Target, a two-component transcriptional regulator of the winged helix family from the Microgenomates group (the sequence may be one domain of it): MKRVLIVDDDSDLLKLYKQAFLNASFLVDDVSTIPSAEKLIASKKYDLILLDLLFPSTDTLSTIRFIRNKNTLNSETPILVLTNLETGEKTKKALEYGANECLFKVTQTPGAITKTALRLIGNNHSYTNH

Starting binder, a nanobody of 124 residues: QVQLQQSGGGLVQAGGSLRLSCAASGRITDSTFTGWFRQAPGKEREFVGGILLRGTRTTYADSVRGRFTISRDDAKATVYLQMNSLKPEDTAVYYCATVDLKRKSASLELSGIWGQGTQVTVSS

This is the structural model for those sequences.
């Protein structure tokens, strides 16, 4: 079974996304804060990290950098960013810092998100061989 | 209750064109996203294209890029989907939906307002 970490400060969105990934036969951890997410990232191996880019008082870009530039269990794990922000500087920086893909939440059904996640996990073959 | 009224649609031959309309009762602000979705029988609903009114930014699914165009008429609070070069695989019920992106829980699935749907049928 594949394991996903879902990070979003909106409890209703977490519930929605969690159910979608459960229906796609994932093991799901979900957290609503960056500190909790970083604890899990440091202690568990994930097949995918689903990360909301916008937290009110927290720099989510540094979380991506933490995942990629630290010797962690998840240094090669696919990072899928969801955001309600328009394409812009923050999403460009997220990709630059190591996110694999950024999606605009309002264009994505929950099923589309799980399909993208499965594609990224399949493509991660090249990351895990390094 | 806020309502989206859809119009347009119908039967058209492959290669033809249709224009769908999505009229809102009073609520098109510059933070509002309006999107078009479609659902064929036995398939999941899929995104077609959308417009964020701030900066007039549009986005499209790959399957329709270059064939479909989204535009707006602010005076009528209406968003249009112009569908050109239609193919049989474009046959679906088309829905418009809107959400204000300034809301914290902005999600079309949770807080979106949806139109009633309109059938588009493309014959070979």

Regulators of this family typically take up a phosphate on an aspartate and control transcription in response. No binding has been measured here; every structure and every outcome below is computed. Both chains are numbered sequentially, from the first residue shown.

The site on the target mixes two kinds of surface. One part is acidic: Asp9, Asp10 and Asp12 lie close together, and Glu86 sits in a separate loop. The other part is largely greasy, with Leu13 and Leu16 on one helix, Phe104 on a strand, and Val106 and Pro110 on a second helix. Tyr17, Lys105, Thr107 and Lys115 add polar groups around them.

In the starting model, the binder's Phe33 (CDR1) rests against the target's Val106, and its framework residue Phe47 against Thr107. Framework Glu44 forms a salt bridge with Lys115. From CDR2, Arg57 forms a salt bridge with Glu86, and Leu52 lies against the same residue. In CDR3, Ser105 hydrogen-bonds to Asp10, Glu109 touches Leu16 and Pro110, and Leu110 sits against Asp12, Leu13 and Leu16. This design is the first reference. Each variant is built on the reference of the moment and compared with it.

## Variant 1: V99I, L108E, L110I

All three substitutions fall in CDR3. In the reference, Val99 and Leu108 only graze the target's Val106, while Leu110 is well buried against Asp12, Leu13 and Leu16. The variant exchanges one greasy side chain for another at 99 and 110, and introduces a negative charge at 108.

The variant ranks far lower, and the reference stays. The model finds no placement of the binder that it trusts, so there are no new contacts to read. An acidic side chain has little to gain beside greasy Val106, which may contribute, but three substitutions made together cannot be separated.

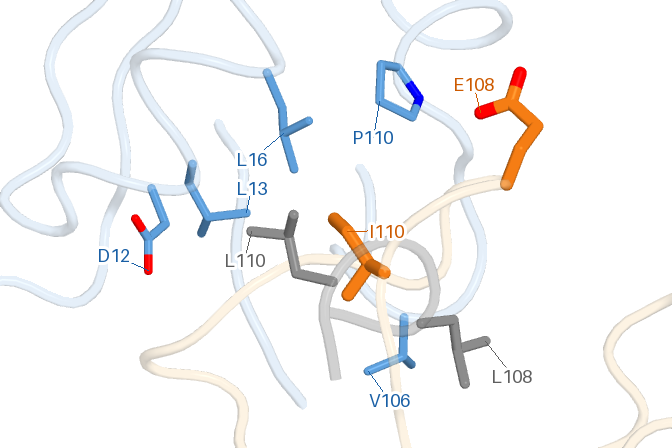
Close-up of L110I and L108E near the target's Asp12, Leu13, Leu16, Val106 and Pro110, with the old side chains in gray, the new ones in orange and the target's residues in blue. Dashes in these pictures mark polar contacts in a single prediction; the discussion ignores those that don't recur across predictions.

## Variant 2: L108Y

This single substitution returns to position 108 in CDR3, where the reference leucine makes slight contact with the target's Val106. Tyrosine is larger and aromatic, and it carries a hydroxyl group.

By the model, the variant is about as likely to bind as the reference, which is kept. Tyr108 now lies firmly against Val106, so the contact has grown without any predicted benefit. The contacts do not explain why.

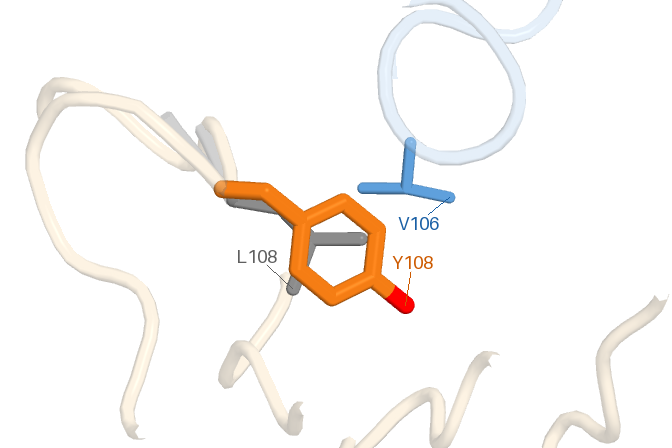
Close-up of L108Y beside the target's Val106.

## Variant 3: S107H

Ser107 is in CDR3, close to the target's Leu13 and Leu16 but in only light contact with them. The substitution replaces this small polar side chain with histidine, which is bigger, aromatic and still polar.

The calculation favors this variant, and it becomes the new reference, carrying S107H forward. His107 packs against Leu13, Lys105 and Val106, and its side chain hydrogen-bonds to Tyr17 and to the backbone of Lys105 and Gln108. The whole pose shifts as well: Phe33 gains contact with Thr107, Ser105 hydrogen-bonds to Asp12, and the backbones of Leu108 and the target's Val106 pair through a hydrogen bond. A likely reason is that histidine can both pack and hydrogen-bond at a mixed surface that serine is too small to fill.

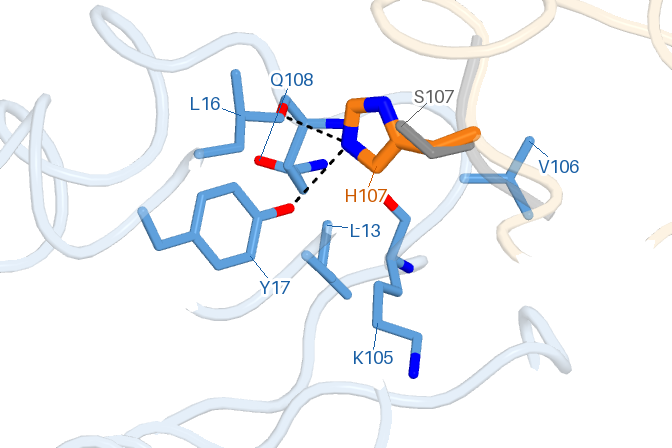
Close-up of S107H with the target's Leu13, Leu16, Tyr17, Lys105, Val106 and Gln108.

## Variant 4: L52N, H107F, L110G

Leu52, in CDR2, has no lasting contact with the target in the current reference. His107 has the packing and hydrogen bonds just described, and Leu110 still sits against Asp12, Leu13 and Leu16. The variant makes position 52 polar, keeps a ring at 107 but removes its polar groups, and strips position 110 of its side chain.

Predicted binding is far weaker, so the reference does not change. No reliable pose emerges, and the new contacts are unknown. Glycine has nothing with which to cover Leu13 and Leu16, which probably hurts, though the share of each substitution remains open.

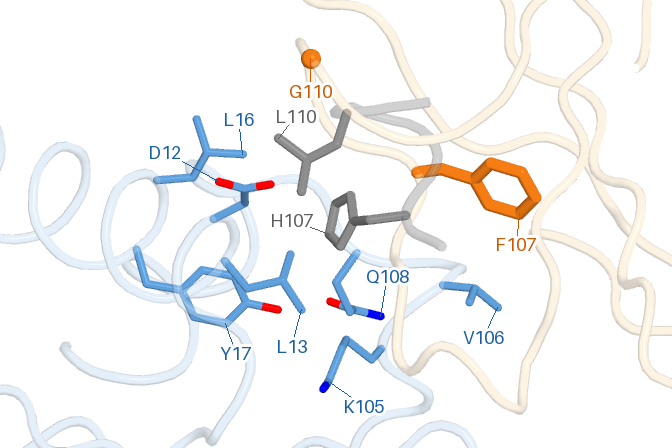
Close-up of H107F and L110G with the target's Asp12, Leu13, Leu16, Tyr17, Lys105, Val106 and Gln108.

## Variant 5: H107E

Here position 107 is changed alone. The histidine and its contacts with Leu13, Tyr17, Lys105, Val106 and Gln108 give way to glutamate, which is acidic and has no ring.

The variant ranks level with the reference, which is retained. Glu107 rests against Leu13 and Leu16, and the histidine's hydrogen bonds are gone. Elsewhere, Glu44 forms a salt bridge with Lys115, Arg54 forms one with Glu86, and Phe33 reaches Leu85 while leaving Phe104 and Thr107. Leu101 also loses its contact with Val106. The new salt bridges may roughly offset what is lost.

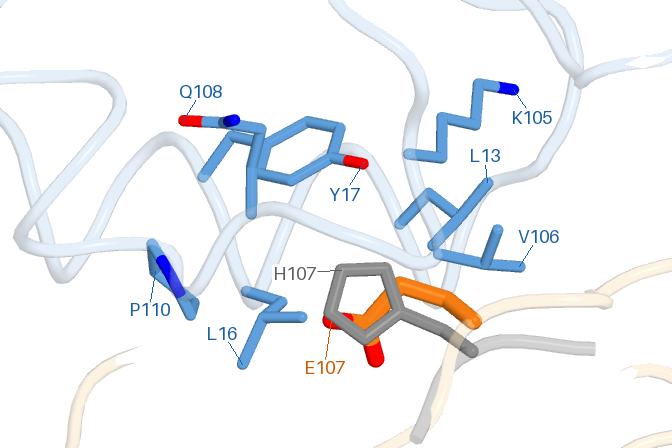
Close-up of H107E with the target's Leu13, Leu16, Tyr17, Lys105, Val106, Gln108 and Pro110.

## Variant 6: F33W, E109R, L110R

In the reference, Phe33 of CDR1 lies against the target's Phe104 and Thr107. Glu109 of CDR3 touches Thr109 and Pro110, and Leu110 occupies its place by Asp12, Leu13 and Leu16. The variant enlarges the aromatic side chain at 33 and puts two positively charged arginines side by side at 109 and 110.

The calculation disfavors this variant by a wide margin, and the reference stands. Once more the model settles on no dependable pose. Arginine at 110 would bring a charge to the greasy surface of Leu13 and Leu16, a plausible source of trouble, but the combination hides the effect of each substitution.

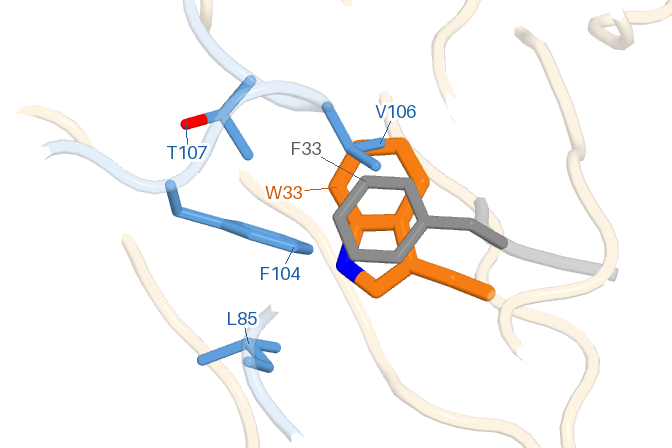
Close-up of F33W with the target's Leu85, Phe104, Val106 and Thr107.

## Variant 7: L53W, L110N

Leu53, in CDR2, makes no lasting contact with the target, whereas Leu110 is buried against Asp12, Leu13 and Leu16. The variant places a large aromatic side chain at 53 and a smaller, polar one at 110.

The model rates this variant far less likely to bind, and the reference is unchanged. This time the pose can be read. Trp53 still meets nothing, and Asn110 keeps only a faint contact with Asp12 and Leu13. Lys104 gains a salt bridge with Asp9, His107 reaches Leu16 and Phe33 reaches Leu85, but Phe33 leaves Phe104 and Thr107, and Ser105 loses its hydrogen bond to Asp12. Polar asparagine is a poor match for the leucines, which makes position 110 the likelier culprit, though not a proven one.

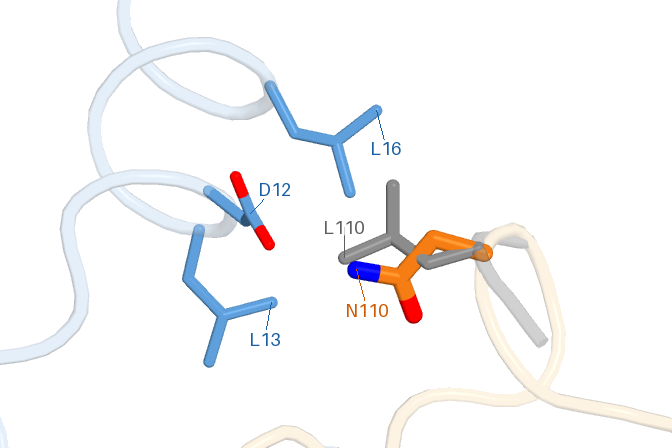
Close-up of L110N with the target's Asp12, Leu13 and Leu16.

## Variant 8: A106K

The binder's Ala106, in CDR3, is a small residue that just brushes the target's Val106. The substitution gives it a long, positively charged side chain.

This variant is predicted to bind more weakly, and the reference remains in place. Lys106 touches Val106 no more than alanine did. Around it, His107 loses its hydrogen bond to the backbone of Lys105 and its packing on Val106, and Glu109 loses Thr109, while Phe33 gains Leu85. Lysine's charge apparently finds no partner here to pay for those losses.

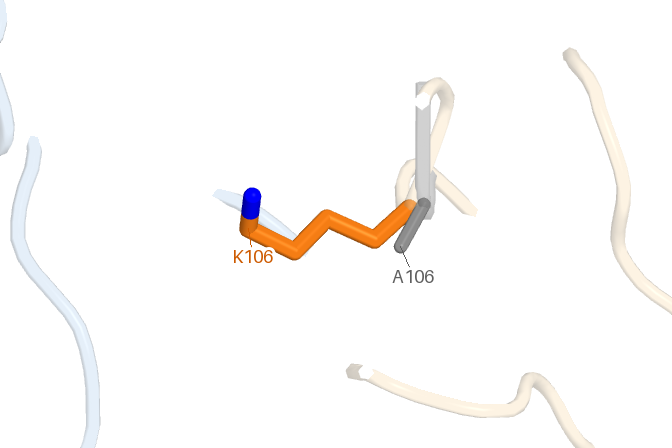
Close-up of A106K, with no target residue near enough to be drawn.

## Variant 9: T59S, S105G, H107M

Thr59, in CDR2, has slight contact with the target's Phe104. Ser105 hydrogen-bonds to both Asp10 and Asp12, and His107 holds its packing and hydrogen bonds. The variant trims position 59, removes the side chain at 105, and puts a flexible, greasy one at 107.

The variant ranks lower, and the reference carries on. Ser59 no longer touches the target. Gly105 hydrogen-bonds to Asp10 through its backbone, but Asp12 is lost. Met107 packs broadly, against Leu13, Leu16, Tyr17, Gln108 and Thr109. There are gains too: Lys104 lies against Asp10, the backbone of Ala106 hydrogen-bonds to Asn84, and Leu108 packs against Val106. The lost side-chain hydrogen bonds at 105 and 107 may outweigh all this, but the variant does not show which matters more.

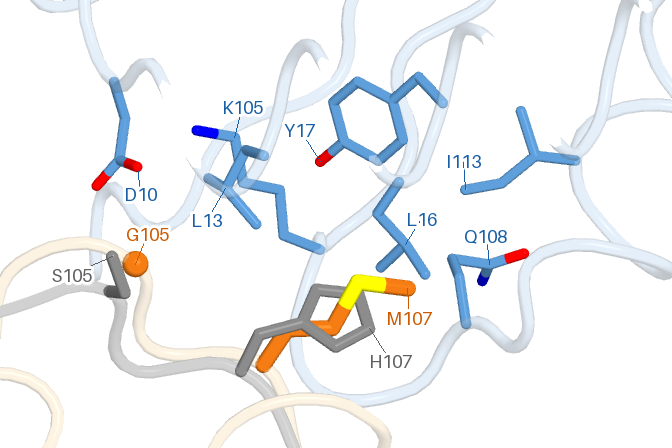
Close-up of H107M and S105G with the target's Asp10, Leu13, Leu16, Tyr17, Lys105, Gln108 and Ile113.

## Variant 10: F33L, L101T

Phe33 lies against the target's Phe104 and Thr107, and Leu101, in CDR3, against Val106. The variant takes away the ring at 33 and makes position 101 smaller and more polar.

Predicted binding is much weaker, and the reference is kept. The model offers no pose worth reading. Both substitutions reduce greasy surface opposite Phe104 and Val106, which may be the cause, although either could be the main one.

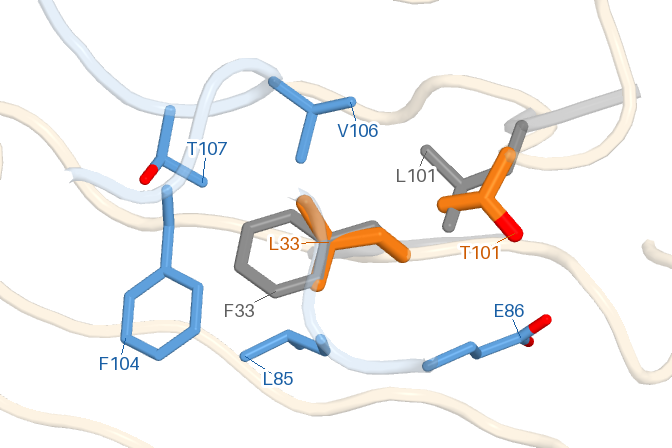
Close-up of F33L and L101T with the target's Leu85, Glu86, Phe104, Val106 and Thr107.

## Variant 11: E109L

Glu109, in CDR3, sits against the target's Thr109 and Pro110. The substitution swaps its negative charge for a greasy side chain.

The calculation sees little to choose between variant and reference, and the reference stays. Leu109 touches the same two residues. The glutamate's charge therefore seems to do little here, which fits its lack of a charged partner.

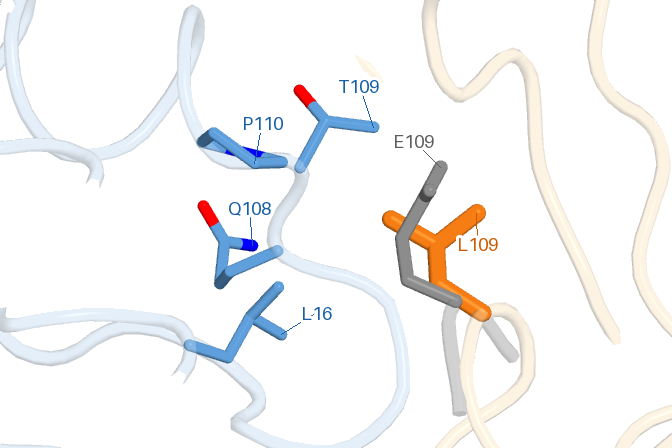
Close-up of E109L with the target's Leu16, Gln108, Thr109 and Pro110.

## Variant 12: L108M, L110I

In the reference, Leu108 is joined to the target's Val106 by a hydrogen bond between their backbones, and Leu110 sits against Asp12, Leu13 and Leu16. Both new side chains are greasy, like those they replace.

By the model, this variant is more likely to bind; it becomes the reference, adding L108M and L110I to S107H. Ile110 keeps all three of leucine's contacts, while Met108 only skims Val106. Glu44 regains a salt bridge with Lys115, Val99 packs against Val106, and the backbone of Ala106 hydrogen-bonds to Asn84. In exchange, His107 gives up Tyr17, Val106 and the backbone of Lys105 as partners. The gains away from the edited positions may tip the balance, but the contacts do not say which substitution brings them.

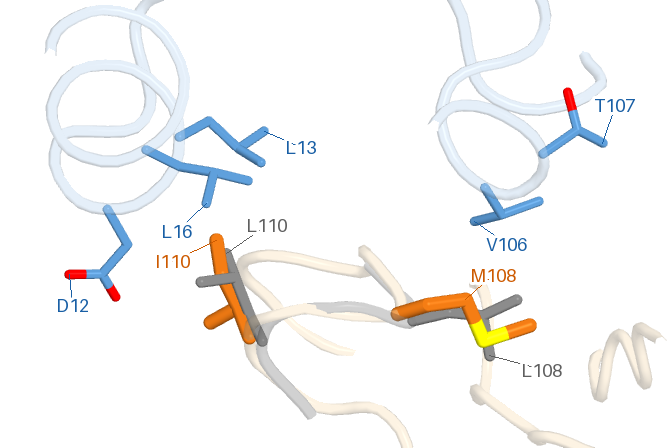
Close-up of L110I and L108M with the target's Asp12, Leu13, Leu16, Val106 and Thr107.

## Variant 13: F33L, L101I, A106V

Phe33 now lies against the target's Phe104, Val106 and Thr107, and Leu101 against Val106. The binder's Ala106 hydrogen-bonds to Asn84 through its backbone. All three replacements are greasy, but the ring at 33 is lost and the side chain at 106 grows.

The variant ranks far lower, leaving the reference as it was. Leu33 keeps only Val106, and Ile101 has no lasting contact. The binder's Val106 packs against the target's Val106, as does Met108, but the hydrogen bond to Asn84 disappears and Glu109 loses Leu16. Leucine's lack of a ring may explain the shrunken contact at 33; how much that costs cannot be isolated.

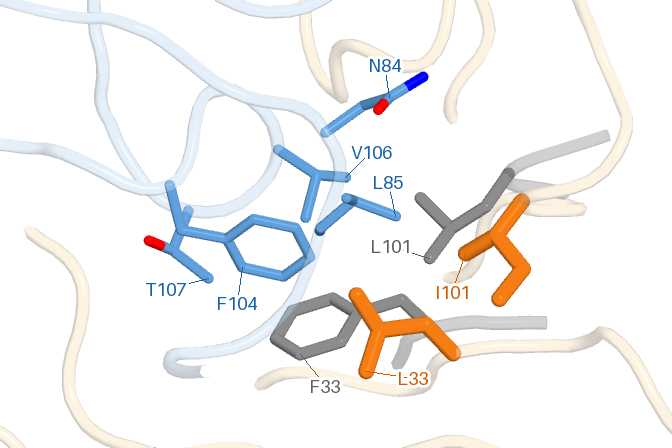
Close-up of F33L and L101I with the target's Asn84, Leu85, Phe104, Val106 and Thr107.

## Variant 14: T29S, R57K, H107E

Thr29 (CDR1) and Arg57 (CDR2) have no lasting contact with the target in this reference. His107 packs against Leu13, Leu16, Tyr17 and Lys105, and its side chain hydrogen-bonds to the backbone of Gln108. The variant makes conservative swaps at 29 and 57, and again tries glutamate at 107.

This variant is predicted to bind more tightly and becomes the reference, with all three substitutions carried forward. Ser29 still touches nothing. Lys57 lies against Glu86, and Glu107 against Leu13 and Leu16, while Ser105 loses its hydrogen bond to Asp12. A positive lysine suits acidic Glu86, but arginine has the same charge, so charge alone does not account for the gain, and the credit stays shared.

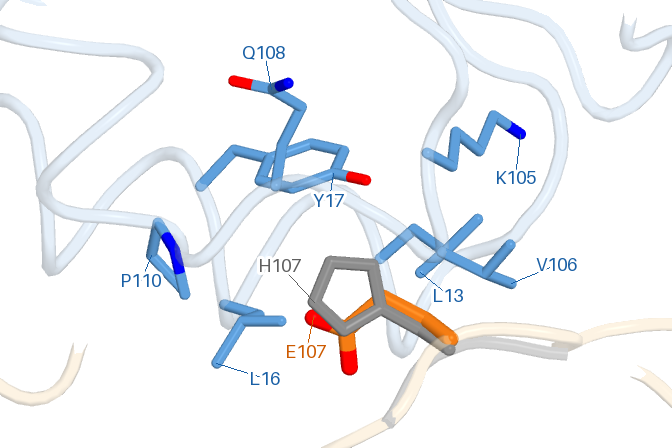
Close-up of H107E with the target's Leu13, Leu16, Tyr17, Lys105, Val106, Gln108 and Pro110.

## Variant 15: F33Y, L53W

Phe33 rests against the target's Phe104, Val106 and Thr107, and Leu53 is free of the target. The variant adds a hydroxyl group to the ring at 33 and puts a bulky aromatic side chain at 53.

Predicted binding is essentially unchanged, and the reference is retained. Tyr33 keeps all three contacts, Trp53 makes none, and Met108 now packs against Val106. Tyrosine probably serves as well as phenylalanine because it keeps the aromatic ring.

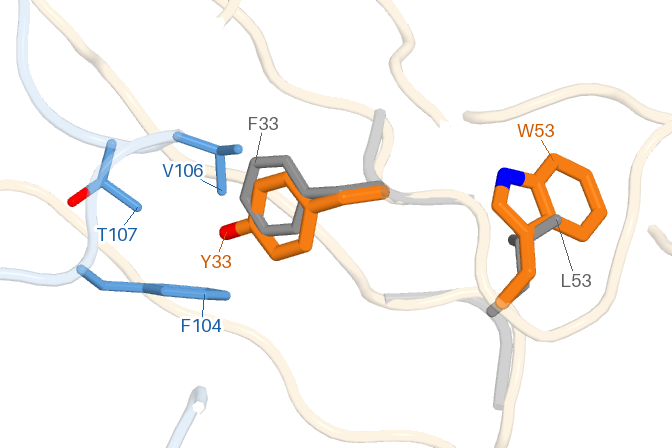
Close-up of F33Y and L53W with the target's Phe104, Val106 and Thr107.

## Variant 16: F33Y, G55D, K57R

Tyrosine is placed at 33 again, this time with two changes in CDR2. Gly55 has no lasting contact with the target, and Lys57 lies against Glu86. The variant gives position 55 a negative charge and keeps a positive one at 57.

The variant and the reference rank about equally, so the reference holds. Tyr33 touches Leu85 and Val106, and Asp55 meets nothing. The side chain of Arg57 hydrogen-bonds to the backbone of Leu85 in place of lysine's contact with Glu86, and Val99 loses Val106. The new hydrogen bond may compensate for the lost contacts.

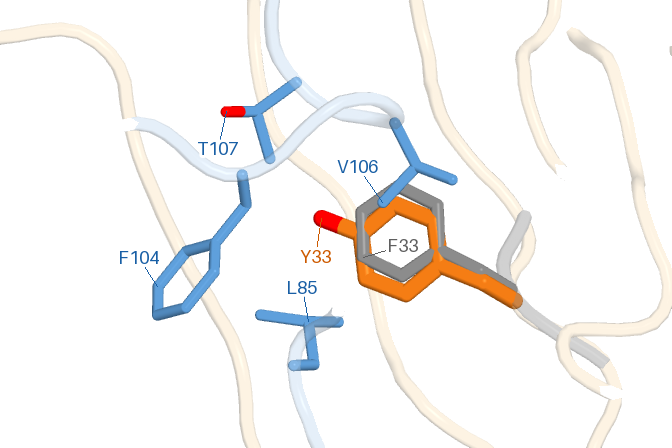
Close-up of F33Y with the target's Leu85, Phe104, Val106 and Thr107.

## Variant 17: T59N, L101R

Thr59 has a marginal contact with the target's Thr107, and Leu101 packs against Phe104 and Val106. The variant puts a larger polar side chain at 59 and a long, positively charged one at 101.

The calculation strongly disfavors the variant, and the reference stays. No trustworthy pose is found. Arginine would set a charge against greasy Phe104 and Val106, a likely reason for the drop, though T59N may also contribute.

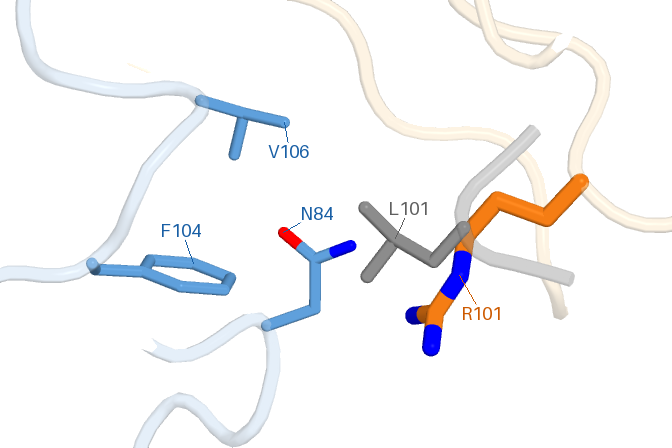
Close-up of L101R with the target's Asn84, Phe104 and Val106, the variant laid onto the earlier design's pose.

## Variant 18: E107L

Glu107 sits against the target's Leu13 and Leu16. The substitution tests a greasy side chain of similar size, with no charge, in its place.

The variant is less likely to bind, by the model, and the reference is kept. Leu107 touches Leu13 and Lys105 but not Leu16, and Glu44 loses its salt bridge with Lys115. Leucine cannot offer the polar group that glutamate has, which may matter near Lys105 and Tyr17.

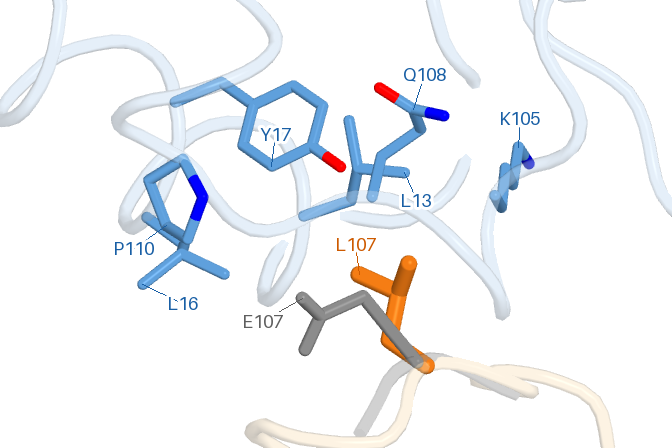
Close-up of E107L with the target's Leu13, Leu16, Tyr17, Lys105, Gln108 and Pro110.

## The final design

The best design overall is the reference set by variant 14. It differs from the start by T29S, R57K, S107E, L108M and L110I, and it ranks far higher than the start, with a predicted interface the model holds with confidence.

Final binder: QVQLQQSGGGLVQAGGSLRLSCAASGRISDSTFTGWFRQAPGKEREFVGGILLRGTKTTYADSVRGRFTISRDDAKATVYLQMNSLKPEDTAVYYCATVDLKRKSAEMEISGIWGQGTQVTVSS

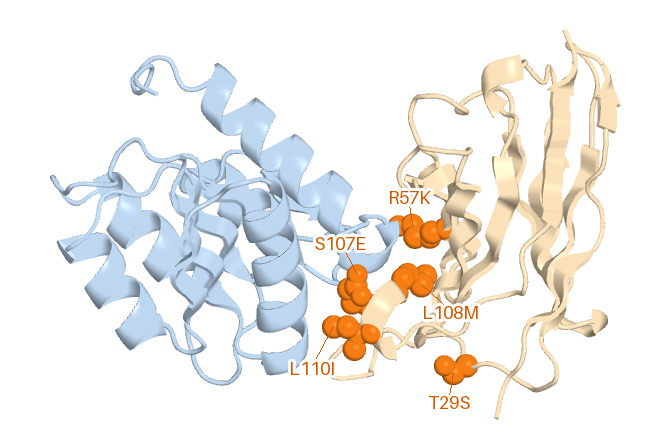
The whole final complex, with the target in pale blue, the binder in pale orange and the side chains that differ from the start as orange spheres.

## What this target wants from a binder

The predictions favor a greasy side chain at position 110, set against Leu13 and Leu16. Leucine and isoleucine both appear in favored designs, while every variant with glycine, asparagine or arginine there falls far behind, always alongside other substitutions. Opposite Phe104 and Val106, they favor an aromatic ring at 33, either phenylalanine or tyrosine, and leucine at 101. Leucine or tryptophan at 33, and threonine, isoleucine or arginine at 101, occur only in variants that rank far lower, again in combinations.

Position 107 calls for a side chain that can touch the leucines and remain polar. Histidine improves on serine, and glutamate performs well, while leucine loses ground when tested alone. Methionine and phenylalanine also sit in losing variants, but with other substitutions. At 106, small alanine is preferred to lysine; valine is tested only in company. Serine at 105 supplies a hydrogen bond to the acidic loop at Asp10, and its removal coincides with a loss that other substitutions share.

Some positions are forgiving. Leucine, tyrosine and methionine are all accepted at 108, and glutamate or leucine at 109. At 57, lysine and arginine both find partners around Leu85 and Glu86. The framework contacts, Glu44 with Lys115, Phe47 with Thr107 and Phe37 with Thr109, are never varied, so their worth is untested.

The main thing to avoid, on these predictions, is placing charged or shrunken side chains against the greasy surface formed by Leu13, Leu16, Phe104 and Val106. A new contact is also no guarantee of a better rank, as L108Y shows.